User: Which surface of the bacterial endoribonuclease YbeY does this 64-residue minibinder cover?

Target: MNTGKFNRVNFEINKLTPDKTSVVFLKKIAENTVKIIKLKGFNEISIAIVCNTRMKNLNRKYRGKNETTDVLAFDYGEIFICLPQAKRQAKKIKHSLKKELAILLIHGILHLAGYNDRTKSGYNKMVKLQEDLCQRTI

Starting binder: MRRRLRYMIVPVQVDGETLYRLTIWLRVEDDETGLRPSITLGAQFKPSVEAARAEYRRELAELQ

Advisor: It covers the target strand from Asp70 to Phe74, pairing with it through its own third strand, and the surrounding helices bearing target Tyr62, Ile93, His107 and Tyr123. All structures and effects here are computed, not measured, with each outcome drawn from comparing how a structure prediction model rates the interfaces. Each step starts from the baseline, the best design so far.

User: What does F45N do in the binder's fourth strand?

Advisor: Predicted binding is greatly reduced. Phe45 rests against target Lys92 and Ile93, and with asparagine the model cannot place the binder reliably. A small polar amide probably cannot replace that nonpolar surface.

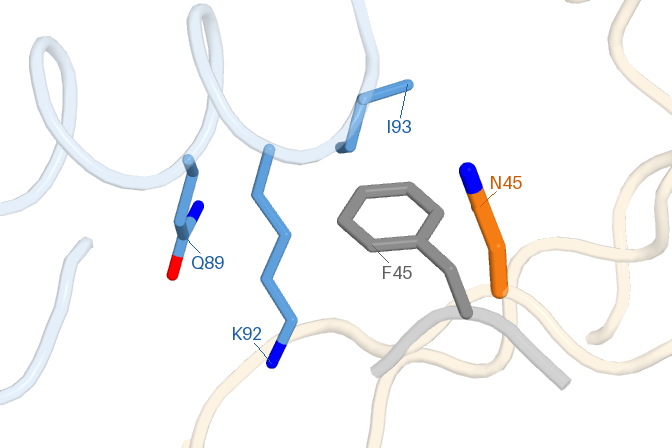
F45N beside target Gln89, Lys92 and Ile93, with the old side chain gray, the new one orange and target residues blue. Throughout, dashed lines are the polar contacts of just the one model drawn; the text goes by what most predictions agree on, which may be fewer bonds.

User: And I39E, in the third strand?

Advisor: By the model, this variant is far less likely to bind. Ile39 nestles among target Tyr62, Arg63 and Leu72, whereas glutamate yields no dependable complex. Burying a charge there probably costs more than the nearby arginine repays.

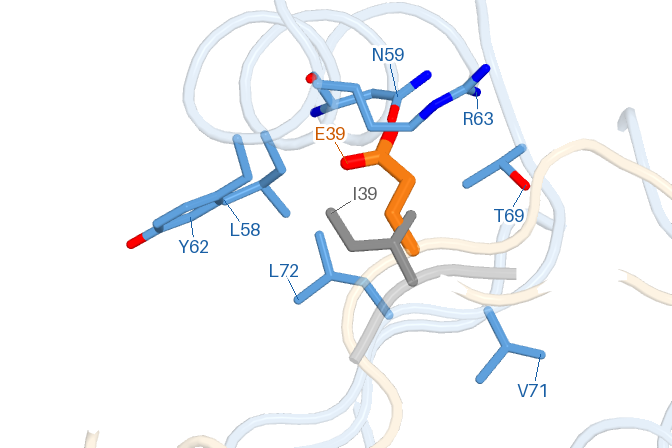
I39E overlaid on the earlier pose, near target Tyr62, Arg63 and Leu72.

User: What about the loop swap G42P?

Advisor: Predicted binding is improved, making this the baseline. Glycine's backbone hydrogen bond to target Thr69 gives way to proline packing against Thr69 and Gln85. Binder Thr40 also trades side-chain hydrogen bonds for backbone pairing with target Asp70. Proline may both stiffen the loop and add contact surface.

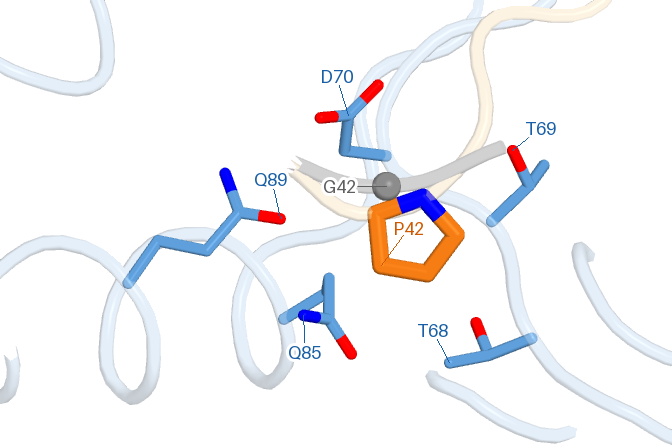
G42P with target Thr69, Asp70 and Gln85.

User: How does F45Y fare?

Advisor: It reduces predicted binding. Tyrosine keeps the contact with target Ile93 but loses Lys92, and binder Ala43 no longer lies against target Gln89. The added hydroxyl may shift the ring in a spot that prefers a plain hydrocarbon.

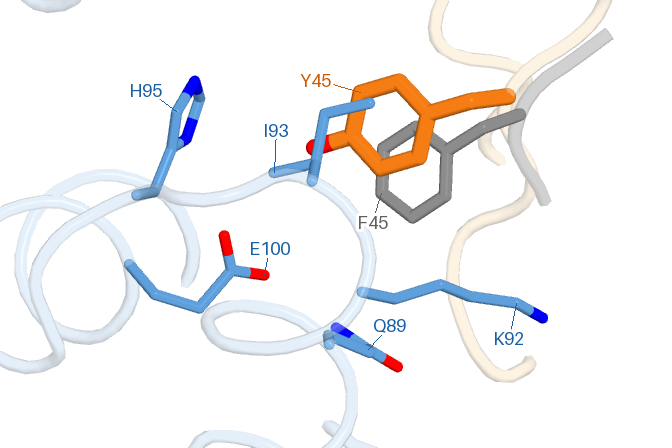
F45Y with target Gln89, Lys92 and Ile93.

User: What follows from P11K, in the first strand?

Advisor: The model makes binding less likely. Either residue only grazes target Glu131, so lysine gains no salt bridge, while binder Ile9 loses its backbone hydrogen bond to target Tyr123. Proline may help by shaping the strand.

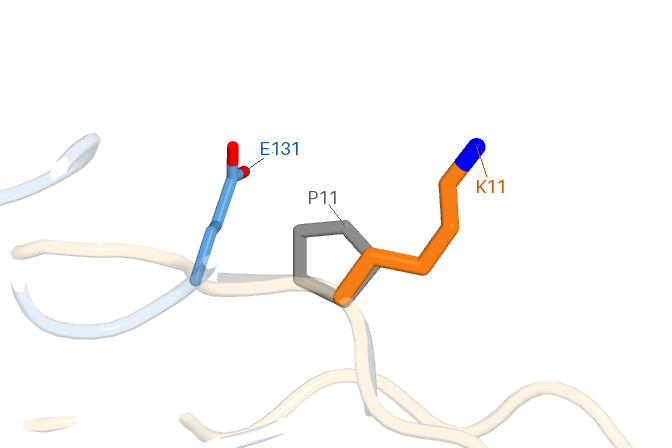
P11K beside target Glu131.

User: Suppose a step combines R6Q/L41M?

Advisor: Predicted binding is essentially unchanged, and neither swap is kept. Glutamine drops the first-strand salt bridge from Arg6 to target Asp117, but also removes a positive charge near target Arg118, so the effects may cancel. In the loop, methionine leans on target Arg63 as leucine does.

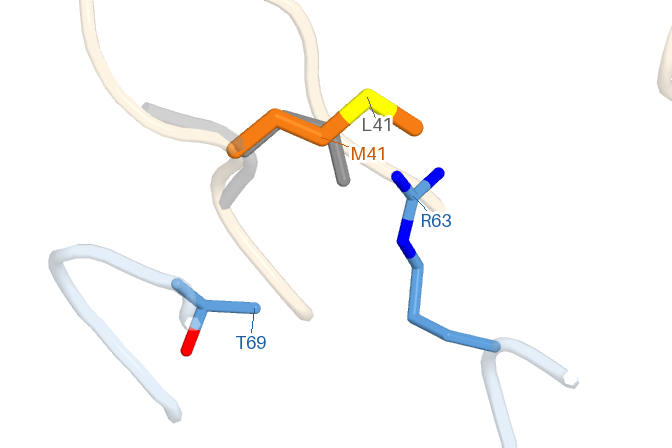
L41M with target Arg63 and Thr69.

User: And S38G, in the third strand?

Advisor: Predicted binding is sharply reduced. Ser38 pairs its backbone with target Ala73 and hydrogen-bonds to target His111; with glycine, no convincing arrangement emerges. Removing the side chain probably loosens the strand as well as sacrificing the histidine contact.

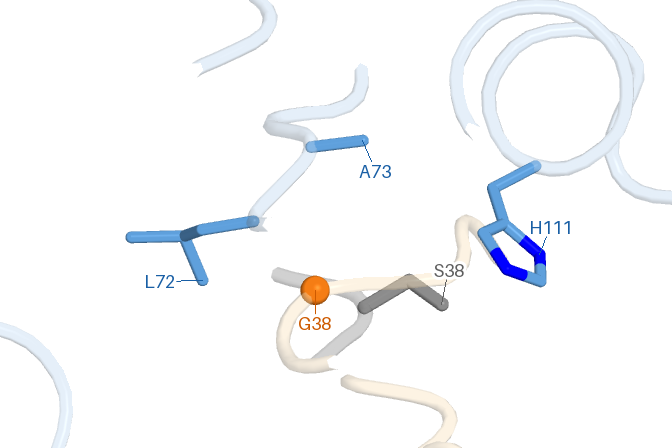
S38G overlaid on the earlier pose, with target Leu72, Ala73 and His111.

User: What happens with R21W/D30M?

Advisor: The pair is much less likely to bind, by the model, which finds no settled placement. Arg21, in the binder's second strand, forms a salt bridge with target Glu100, while loop residue Asp30 only brushes the target. Replacing that arginine with a bulky ring is the likelier cause, though this step cannot separate the swaps.

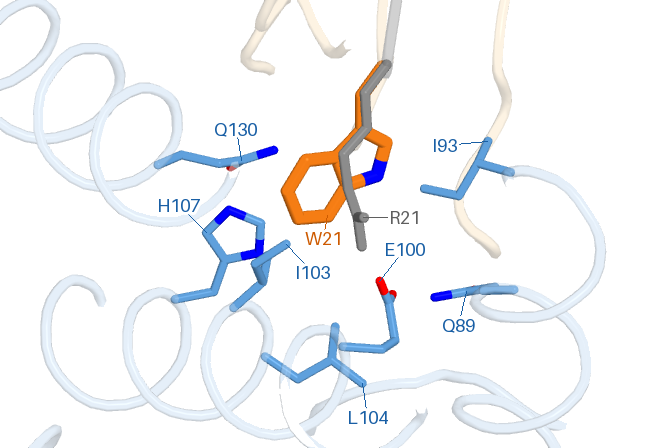
R21W overlaid on the earlier pose, near target Glu100, Ile103 and Leu104.

User: How about R6G/S38V?

Advisor: Together they improve predicted binding, and both join the baseline. Valine retains the backbone pairing with target Ala73 and sits against His111 without serine's hydrogen bond. Glycine gives up the salt bridge to target Asp117, which binder Arg4 takes over. Valine's branched side chain generally suits strands, but neither swap can be credited alone.

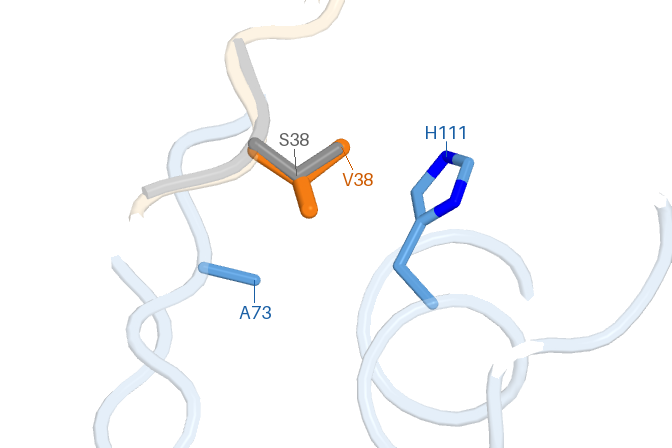
S38V with target Ala73 and His111.

User: What does R21Q/D30N give?

Advisor: A large reduction in predicted binding. Glutamine loses the salt bridge to target Glu100 and scarcely reaches target Gln89, while asparagine loses a faint contact with target Tyr62. The missing charge at binder position 21 is again a suspect, though both swaps could contribute.

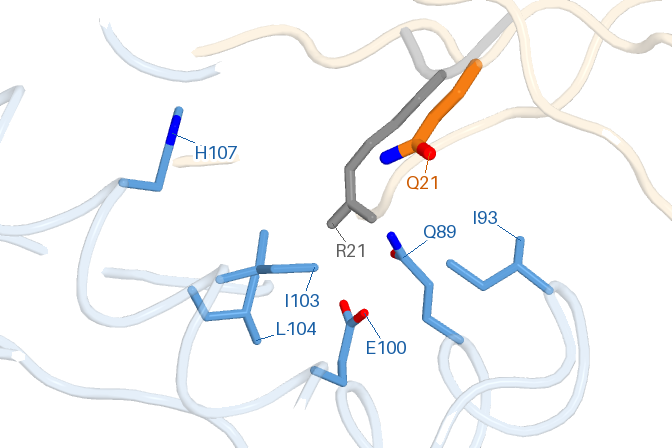
R21Q with target Gln89, Glu100 and Ile103.

User: And M8R/R27L, in the first and second strands?

Advisor: Binding becomes far less likely, by the model, and the binder's position is uncertain. Met8 fits among target His107, Tyr123, Met126 and Val127, whereas Arg27 only skims the surface. Forcing a charge into methionine's largely nonpolar pocket is a plausible cause, but it is not isolated here.

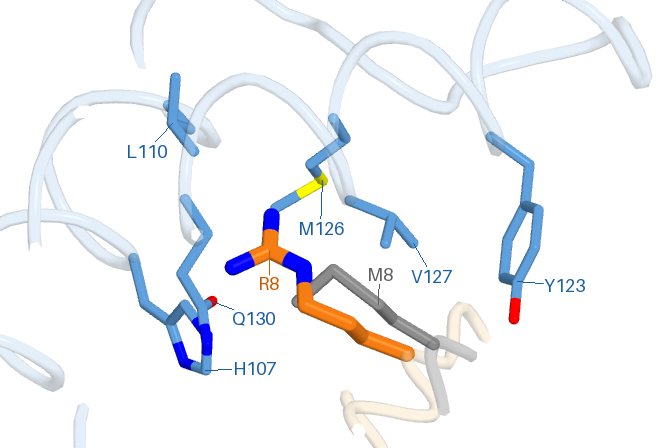
M8R overlaid on the earlier pose, among target His107, Tyr123, Met126 and Val127.

User: What about P37A, in the loop before the third strand?

Advisor: Predicted binding stays about the same, so the baseline keeps proline. Alanine still touches target Phe74 but loses Tyr62. Binder Leu35 picks up that tyrosine and binder Arg36 pairs its backbone with target Asp75, which may compensate.

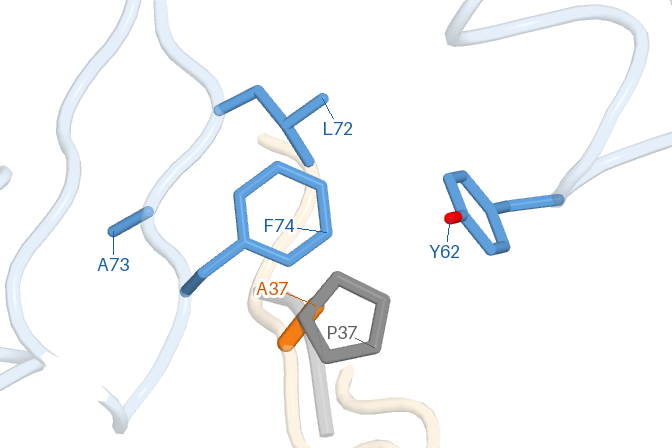
P37A with target Tyr62 and Phe74.

User: How does R4K do, in the first strand?

Advisor: It leaves predicted binding effectively unchanged and is not carried forward. Lysine makes no lasting contact, giving up both arginine's salt bridge with target Asp117 and its closeness to the like-charged target Arg118. That bridge seems to offer little net benefit.

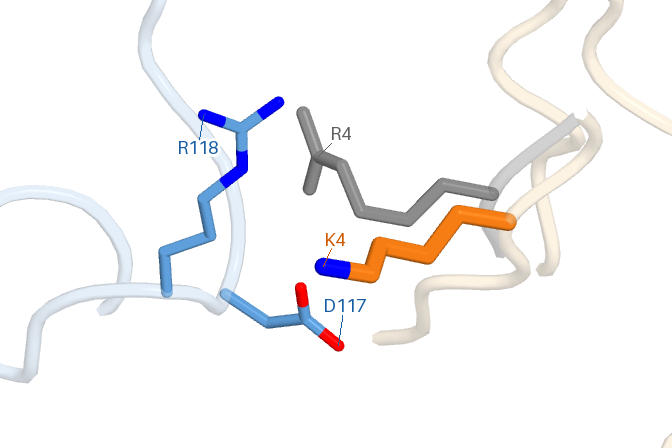
R4K with target Asp117 and Arg118.

User: What comes of M8F/V38Q?

Advisor: Predicted binding is greatly reduced. Phenylalanine stays in methionine's pocket but loses target Val127. Glutamine keeps the pairing with target Ala73 and even adds a hydrogen bond to target His111. These contacts do not explain so large a drop, although either bigger side chain might strain the fit.

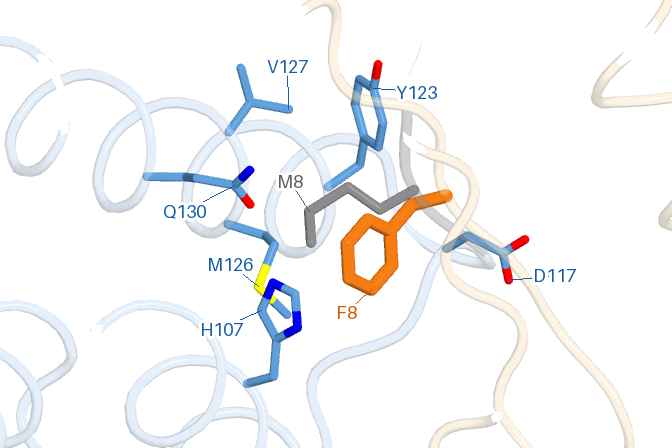
M8F among target His107, Tyr123, Met126 and Val127.

User: And R21K by itself?

Advisor: This variant is less likely to bind, by the model. Lysine keeps the charge yet misses the salt bridge to target Glu100, only grazing Ile103, and binder Thr23 loses contact with target His107. Arginine's reach and broad hydrogen-bonding head therefore appear to matter beyond its charge.

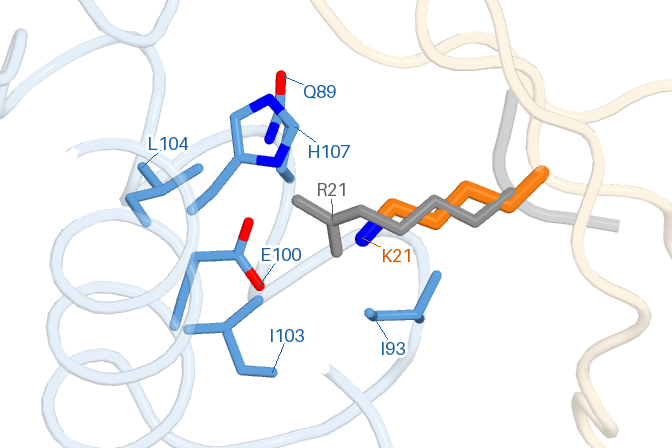
R21K with target Glu100, Ile103 and His107.

User: What does W25D do in the second strand?

Advisor: Predicted binding is improved, and the swap enters the baseline. Tryptophan lies against target His111 and Met126, while aspartate nestles against and hydrogen-bonds to target His107, His111 and Tyr123. Binder Arg27 also gains a hydrogen bond to the backbone of target Asn116. This cluster of polar ring groups seems to prefer a compact acceptor to a broad aromatic cover.

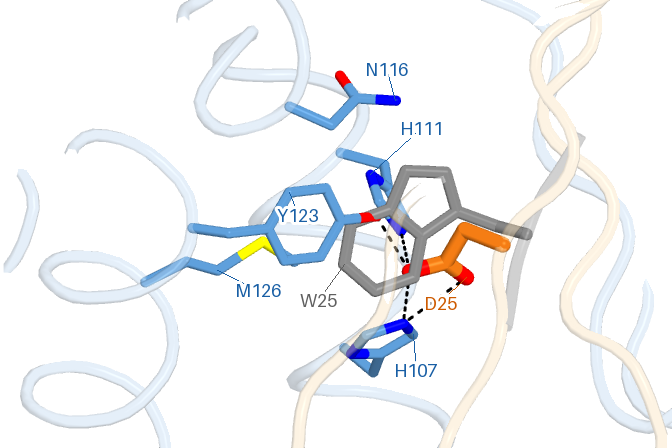
W25D with target His107, His111, Tyr123 and Met126.

User: And V38L?

Advisor: The model shows strongly reduced binding. Valine fits against target His111 while pairing with Ala73, but leucine leaves the binder without a trustworthy placement. Its longer side chain probably crowds the site, consistent with the step that includes glutamine here.

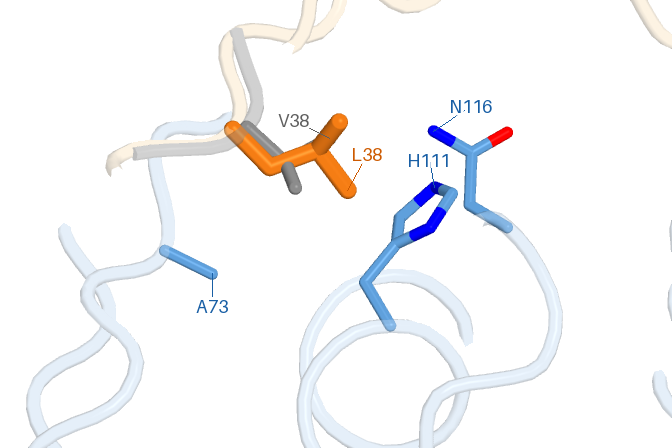
V38L overlaid on the earlier pose, with target Ala73, His111 and Asn116.

User: Which design is best overall?

Advisor: The one carrying R6G/W25D/S38V/G42P. Its interface is confidently modelled, and its predicted binding is greatly improved over the start.

Final binder: MRRRLGYMIVPVQVDGETLYRLTIDLRVEDDETGLRPVITLPAQFKPSVEAARAEYRRELAELQ

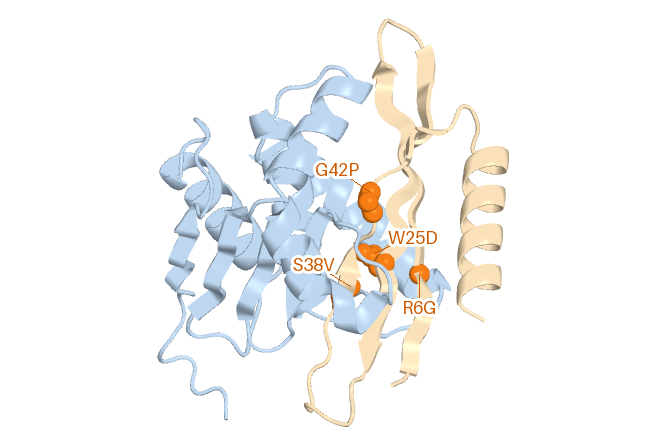
The final complex, with the target pale blue, the binder pale orange and side chains that differ from the start as orange spheres.

User: So what does this target want from a binder?

Advisor: The predictions favor a binder strand paired with target Asp70 to Ala73, carrying a compact side chain such as valine at 38 and nonpolar isoleucine at 39, with proline in the following loop at 42. Around it, they favor binder Phe45 against target Lys92 and Ile93, binder Arg21 reaching target Glu100, and binder Asp25 hydrogen-bonding to target His107, His111 and Tyr123. Flexible, nonpolar methionine also seems preferred at binder position 8, though that evidence comes only from paired swaps.

Binder positions 4, 6, 37 and 41 look more tolerant. The predictions argue against added polarity at 39 or 45, glycine or long side chains at 38, lysine in place of Pro11, and replacing Arg21, even with another positive residue.